The target is a bacterial DUF503 domain-containing protein.

Target sequence: MFIYCLEIHLALPCFSLKEKRGIVKSITGRARNRFNVSCAEVARQDNPRVAVLGFVTISPDKGLARTALERVEDWIYEEWPDVEITGEDISLV

Starting nanobody, numbered sequentially along its chain: QVQLVESGGGLVQAGGSLRLSCAASGSIEGLVLMGWYRQAPGKQRELVAAIKKRGTTHYADSVKGRFTISRDNAKNTVYLQMNSLKPGDTAVYYCNLILLVNREFDEYWGQGTQVTVSS

Predicted starting complex, target first:
């Protein structure tokens, strides 16, 4: 059994916390619906220009777990062109 | 240990133009974005414009079409070209920079430069 975590850092096209919370809710809500992941905003909740999101998945296969999180990252890149991925880390839990 | 130095503020008549500069000294490794905020007397500081590392720009509605943000990567300098200035643009303008270092965001501010638009 393998548990992998993606920590992803974003720069957002937002000028208020209300706008940011809308974008973050859309990303995390759609991710839960589309992928086998649990996820949340994990840091910088008080800054509208940036976000740190965490995603976790479980698999019997180490490569499948890692690949699933890489697909989440690619999906964010494709679906939110105004959001910039500024950093990422995929690690075994 | 990043220091931001603004320049280019001053007094200008309505309809005129100014160009603000903000030079970053020290390491800007991990740059996420640079931007400009402004604060008028008795008001809260508000975002005016921002430019991301990859060049994407954002503007407050009140300045769209009049202000242009740009960056010179060789000089680590961000510029705000302000055209068609109005008395309502009178404020202290602050440069802002966000870095991602050791998986944490670091935020830096300049000392501010005064812009005064007379009628």
């Amino acid at each position: 059994m393998f548990i992998y975590c993606l920590e992803i850092h974003l720069a957002l096209p937002c000028f208020s916390l209300k706008e940011k919370r809308g974008i973050v809710k859309s990303i995390t809500g759609r991710a839960r619906n589309r992928f086998n992941v649990s996820c949340a905003e994990v840091a910088r909740q008080d800054n509208p220009r940036v976000a740190v999101l965490g995603f976790v998945t479980i698999s019997p296969d180490k490569g499948l777990a890692r690949t699933a999180l890489e697909r989440v990252e690619d999906w964010i890149y494709e679906e939110w062109p105004d959001v910039e991925i500024t950093g990422e880390d995929i690690s075994l839990v | 240990q990043v220091q931001l130095v603004e320049s280019g503020g001053g007094l200008v008549q309505a309809g005129g133009s100014l160009r603000l500069s903000c030079a970053a000294s020290g390491s800007i490794e991990g740059l996420v974005l640079m931007g400009w905020y402004r604060q008028a007397p008795g008001k809260q500081r508000e975002l005016v414009a921002a430019i991301k590392k990859r060049g994407t720009t954002h503007y407050a509605d009140s300045v769209k079409g009049r202000f242009t943000i740009s960056r010179d990567n060789a000089k680590n300098t961000v510029y705000l070209q302000m055209n068609s200035l109005k008395p309502g643009d009178t404020a202290v303008y602050y440069c802002n920079l966000i870095l991602l270092v050791n998986r944490e965001f670091d935020e830096y501010w300049g000392q501010g430069t005064q812009v005064t638009v007379s009628s």

All structures and binding outcomes here are computed predictions, with no experimental measurement behind them.

The first variant carries Arg103Val in the binder's CDR3, where the arginine lies against target Asp89 and forms a salt bridge with it. Relative to the starting design, the edit is likely to be highly detrimental to binding. No reliable pose emerges. Valine has neither the charge nor the reach of arginine, so the lost pairing with Asp89 is a plausible cause.

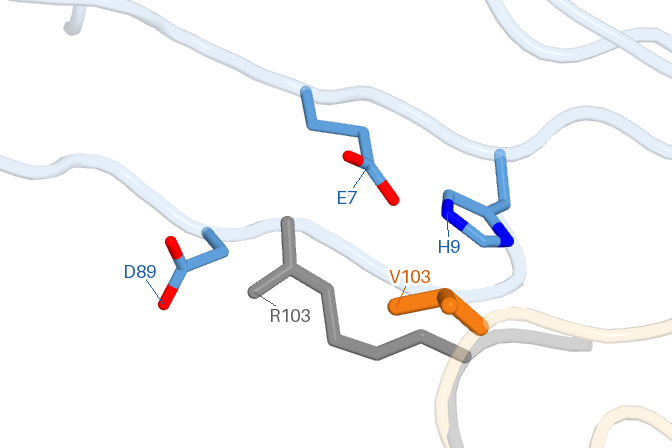
Arg103Val, overlaid on the parent pose near target Glu7, His9 and Asp89, with the old side chain gray, the new one orange and target residues blue. Only one of the repeated predictions is pictured each time, with dashes for its possible hydrogen bonds; the text goes by what most predictions agree on, which may be fewer bonds.

Lys52Met alters CDR2, where the lysine hydrogen-bonds to the backbone of target Ala11 and Asp82 and rests on Ala11 and Glu84. Under this edit, the interface is predicted to become stronger. Methionine gives up the hydrogen bonds, keeps the packing and also reaches target Leu12, while binder Arg103 gains a backbone hydrogen bond to target His9. A flexible, uncharged chain probably suits this partly nonpolar patch better than a charge that is costly to bury. The variant becomes the parent sequence, the base for further edits.

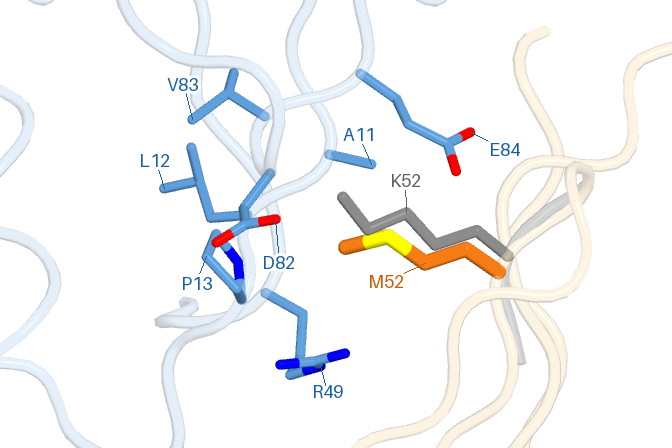
Lys52Met beside target Ala11, Leu12, Asp82 and Glu84.

Leu100Glu replaces a CDR3 leucine that sits against target His9 and Thr86. This variant is predicted to be a much weaker binder than the parent sequence, and the model cannot place it with confidence. A carboxylate is presumably hard to accommodate where a hydrocarbon side chain covers the target's strands.

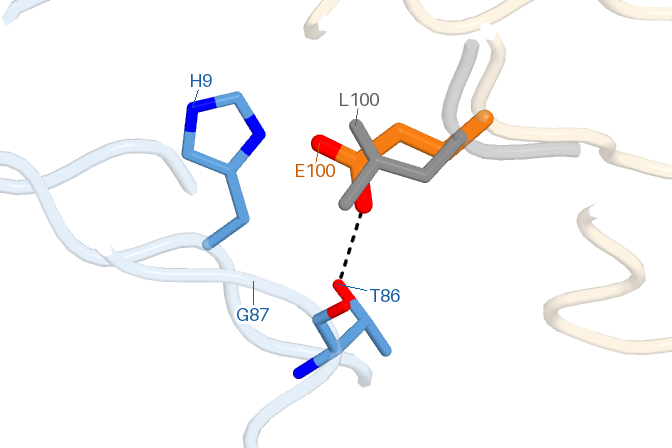
Leu100Glu near target His9, Thr86 and Gly87.

Leu100Val puts a shorter, branched side chain at the same contact with His9 and Thr86. In the model, it seems to diminish affinity. Valine holds on to Thr86 but not His9, and the pose shifts. Binder Leu33 now meets target Pro13, and binder Tyr37 and Arg45 meet target Phe15, but binder Leu47 leaves target Phe15 and Arg49, and Met52 leaves target Ala11. Nonpolar character alone appears insufficient without leucine's reach.

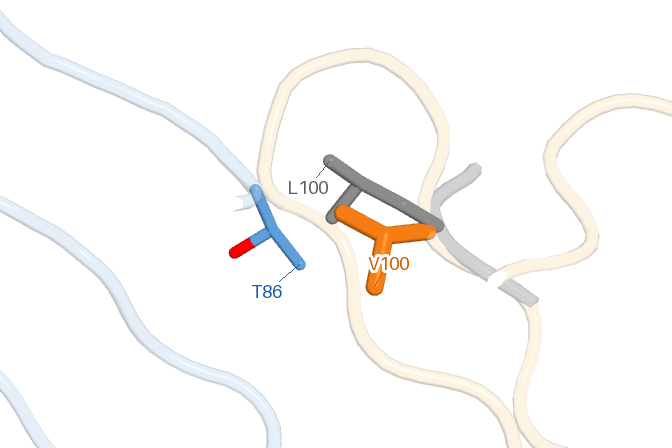
Leu100Val beside target Thr86, with the old binder overlaid on the new pose.

Asp106Gln changes a CDR3 residue that has no lasting contact with the target. Relative to the parent sequence, it is likely to be beneficial for binding. The glutamine makes no lasting contact either, so the contacts do not explain the gain. The edit is carried forward.

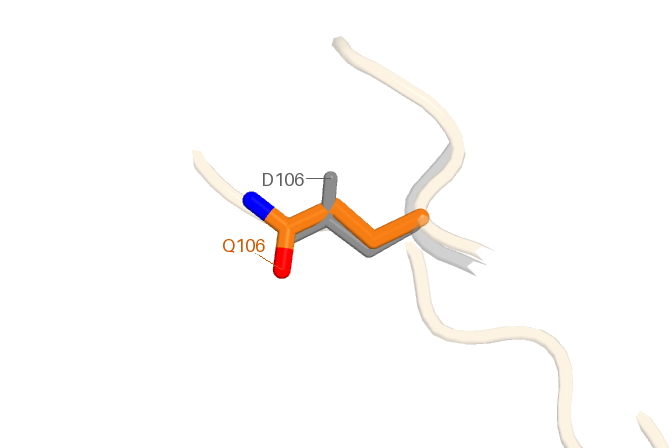
Asp106Gln, with no target residue close enough to be drawn.

The next variant combines Leu33Ser in CDR1 with Tyr59Ser in CDR2. Leu33 leans on target Arg49, while Tyr59 only grazes target Phe15. Under the pair, the interface is expected to become stronger. Ser33 hydrogen-bonds to Arg49, and Ser59 remains marginal to Phe15. Binder Ile98 also gains packing on Arg49, and binder Arg54 gains a backbone hydrogen bond to target Glu84. A small hydroxyl may suit the arginine's polar tip better than leucine does, but neither edit can be credited separately. Both join the parent sequence.

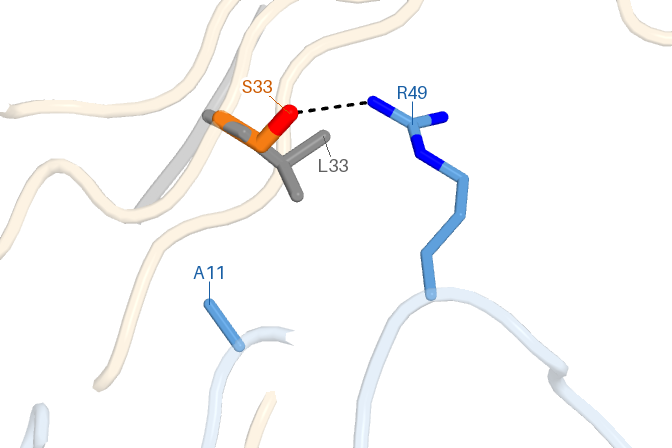
Leu33Ser near target Ala11 and Arg49.

Arg54His edits the CDR2 arginine that lies along target Glu84 and makes that backbone hydrogen bond. The variant is computed to be a far weaker binder than the parent sequence. Histidine still hydrogen-bonds to Glu84 but no longer packs against it. Elsewhere, binder Ser33 and Tyr37 lose their hydrogen bonds to target Arg49, and Tyr37 loses its packing there too. The long, positive side chain may help seat the binder in a way that supports these other contacts.

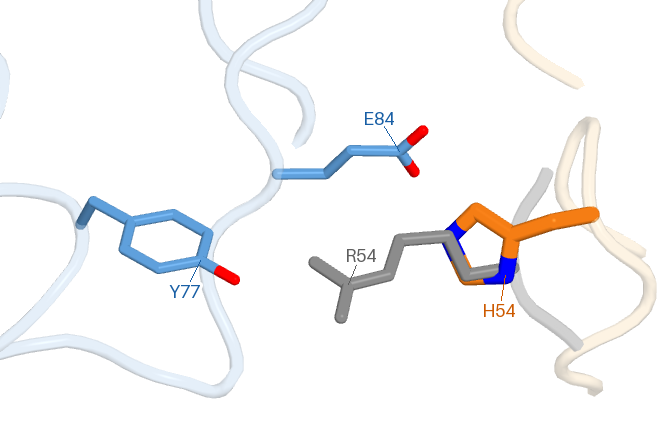
Arg54His near target Tyr77 and Glu84.

Met52His and Phe105Arg come together. Met52 touches target Ala11, Leu12 and Glu84, while Phe105, in CDR3, covers target His9, Val50 and Val52 and makes a backbone hydrogen bond to target Arg44. The combination seems to diminish predicted affinity sharply, and yields no dependable pose. Both edits put polar groups onto partly nonpolar surfaces, and the new arginine would sit near the like charge of Arg44. Either edit, or both, could be responsible.

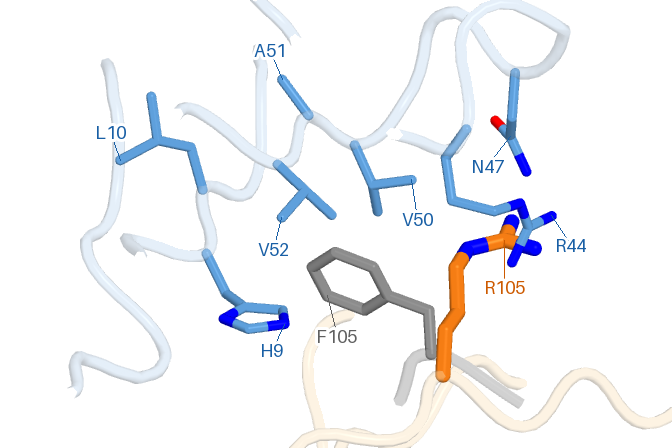
Phe105Arg, overlaid on the parent pose near target His9, Arg44, Val50 and Val52.

Phe105Leu changes only the ring that covers His9, Val50 and Val52. Relative to the parent sequence, it is likely to be very detrimental to binding. The model settles on no convincing complex. Since leucine is also hydrophobic, the site probably needs the breadth and flatness of an aromatic ring.

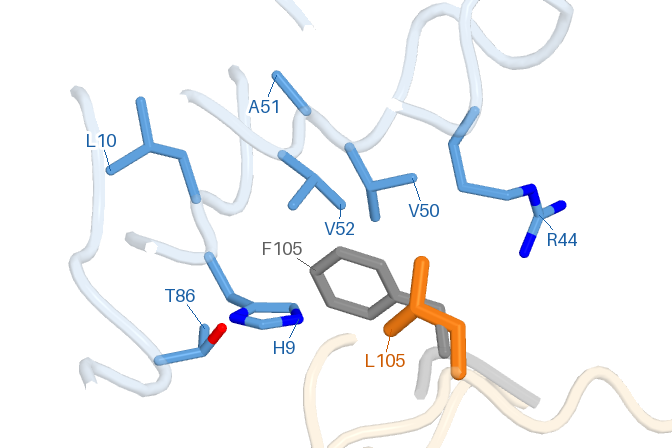
Phe105Leu, overlaid on the parent pose near target His9, Val50 and Val52.

His58Ser shrinks a CDR2 residue that rests against Pro13 and Phe15 in a target loop. Under this edit, the modelled interface becomes stronger. Serine keeps the Phe15 contact and gives up Pro13. A smaller side chain may let the loop settle more comfortably, although no new contact shows this. Ser58 enters the parent sequence.

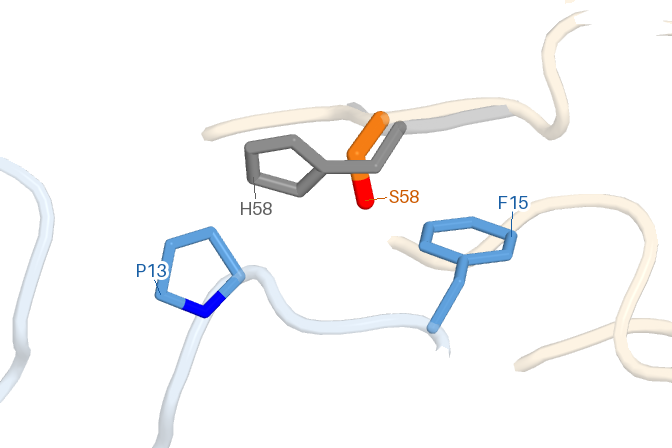
His58Ser beside target Pro13 and Phe15.

Glu104Arg reverses the charge of a CDR3 residue with no persistent target contact. The variant is predicted to bind about as well as the parent sequence. Arginine finds no steady partner either, which suggests that charge matters little here. The parent sequence keeps Glu104.

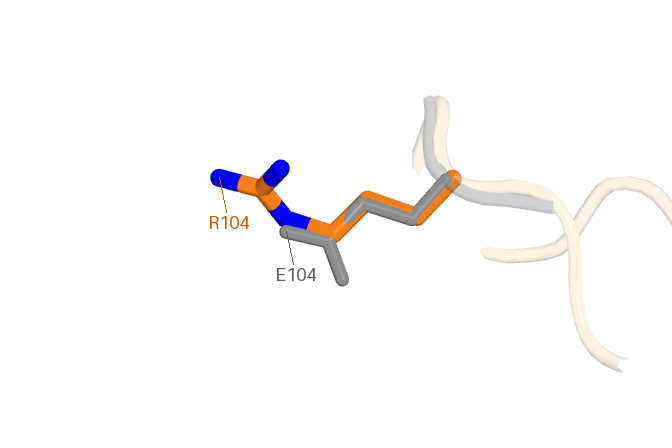
Glu104Arg, with no target residue within drawing range.

Arg103His and Glu107Asn change CDR3 together. In the parent sequence, Arg103 forms salt bridges with target Glu7 and Asp89 and a backbone hydrogen bond to His9. Glu107 forms a salt bridge with target Arg44 and a hydrogen bond with target Asn47. The pair seems to reduce computed affinity greatly, leaving no trustworthy pose. Shorter, largely neutral side chains would be unable to keep those salt bridges. That fits the result with Arg103Val, but the separate cost of Glu107Asn is unknown.

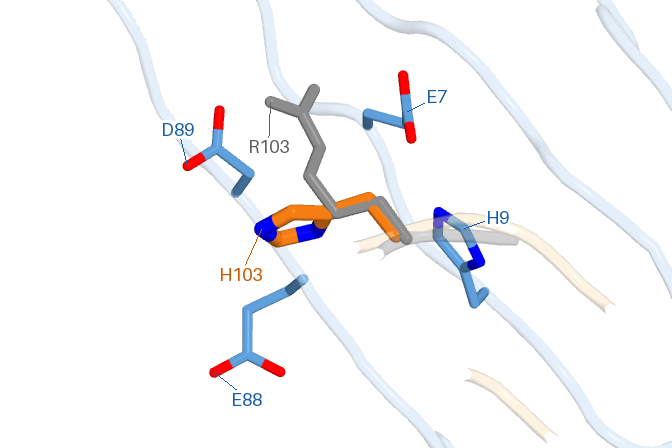
Arg103His near target Glu7, His9 and Asp89.

Val32Gly and Gly35Ser both lie in CDR1, where Val32 sits on target Thr86 and Gly35 just brushes target Arg49. Together they are likely to be strongly detrimental to binding relative to the parent sequence. The binder's placement becomes uncertain. Glycine removes the side chain that meets Thr86 and may loosen the loop, while serine adds bulk near Arg49. The two effects cannot be separated.

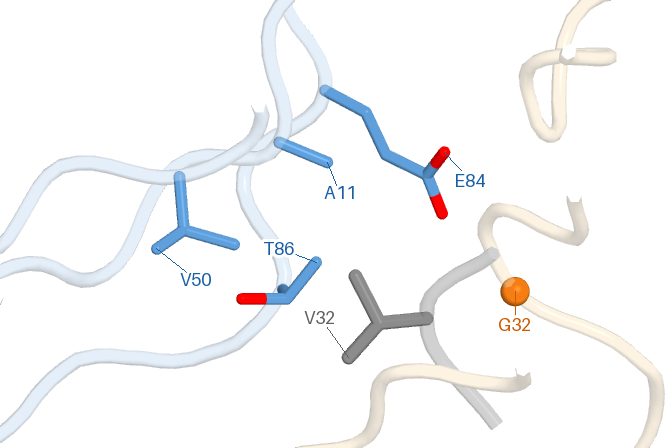
Val32Gly near target Ala11, Val50, Glu84 and Thr86.

Phe105His swaps the ring over target His9, Val50 and Val52 for a smaller, polar one. Under this edit, the interface is predicted to become weaker. Histidine hydrogen-bonds to target Arg44 and packs against Arg44 and Val50, but loses His9 and Val52. Binder Val32 gains a contact with target Ala11, while Arg103 loses its backbone hydrogen bond to His9. The loss is milder than with leucine, suggesting that a flat ring does part of the job and that phenylalanine's larger nonpolar face does it better.

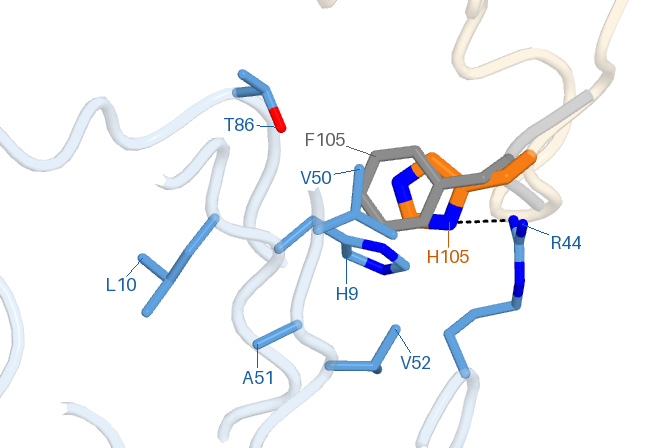
Phe105His among target His9, Arg44, Val50 and Val52.

Val32Ile adds a methylene group to the CDR1 side chain resting on target Thr86. This variant is expected to be a much weaker binder than the parent sequence, and no well-defined pose is found. Because the chemistry hardly changes, crowding is a reasonable guess. The earlier variant containing Val32Gly is compatible with a need for valine's size, though it carried another edit too.

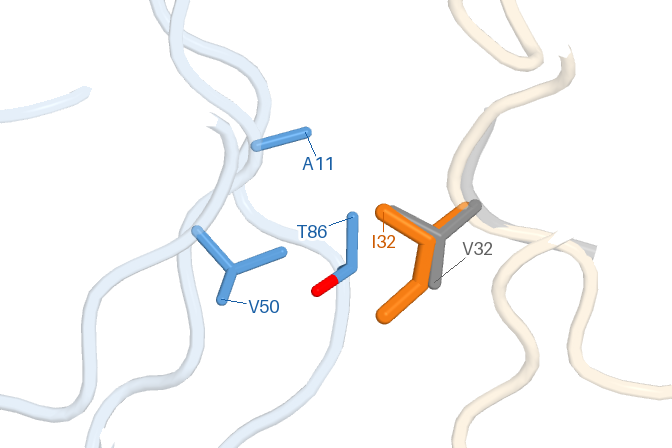
Val32Ile near target Ala11, Val50 and Thr86.

Leu100Ser puts a small polar residue in place of the leucine against target His9 and Thr86. It seems to diminish modelled affinity severely. Serine scarcely reaches Thr86 and misses His9, and binder Ser58 loses its contact with target Phe15. Taken with the glutamate and valine variants, this suggests that the position needs both nonpolar character and sufficient length.

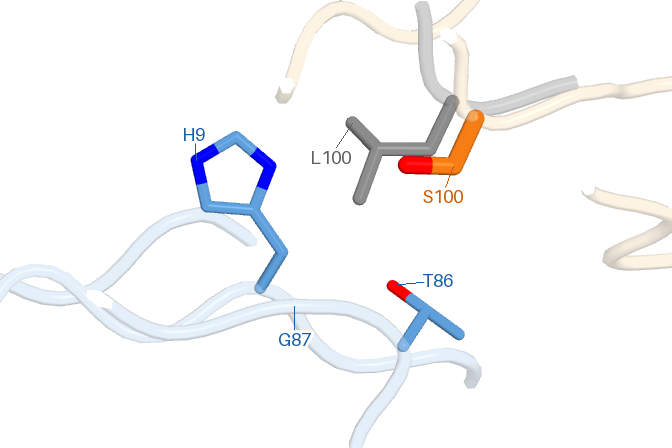
Leu100Ser near target His9, Thr86 and Gly87.

The best design overall is the parent sequence carrying Leu33Ser, Lys52Met, His58Ser, Tyr59Ser and Asp106Gln. It is predicted to bind far better than the starting design, and its interface is modelled with confidence.

Final sequence: QVQLVESGGGLVQAGGSLRLSCAASGSIEGLVSMGWYRQAPGKQRELVAAIMKRGTTSSADSVKGRFTISRDNAKNTVYLQMNSLKPGDTAVYYCNLILLVNREFQEYWGQGTQVTVSS

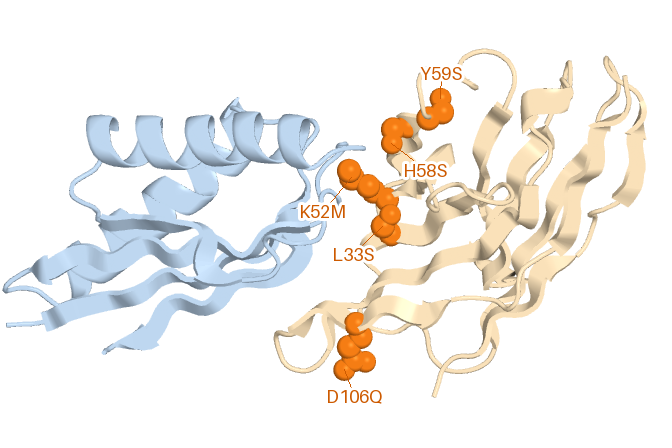
The final complex, with the target pale blue, the binder pale orange and side chains that differ from the start shown as orange spheres.

Against this target, the predictions favor closely fitted nonpolar side chains over the strands, flanked by complementary charges. On the binder, that means phenylalanine at 105 over target His9, Val50 and Val52, leucine at 100 against His9 and Thr86, valine at 32 on Thr86, and methionine at 52 against Ala11 and Leu12. Arginine is favored at 103, facing target Glu7 and Asp89, and at 54, along Glu84. Binder Glu107 pairs with target Arg44, though it is never tested alone.

In the final model, target Arg49 is held by hydrogen bonds from binder Ser33, Tyr37 and Asn96, with Ile98 packed alongside. Target Phe15 meets binder Leu47, Ala60 and the small side chain preferred at 58. Away from direct contact, glutamine is favored over aspartate at 106, and 104 tolerates either charge. The predictions argue against shortening Leu100 or making it polar, replacing the ring of Phe105, enlarging Val32, and giving up the long, positive side chains at 54 and 103.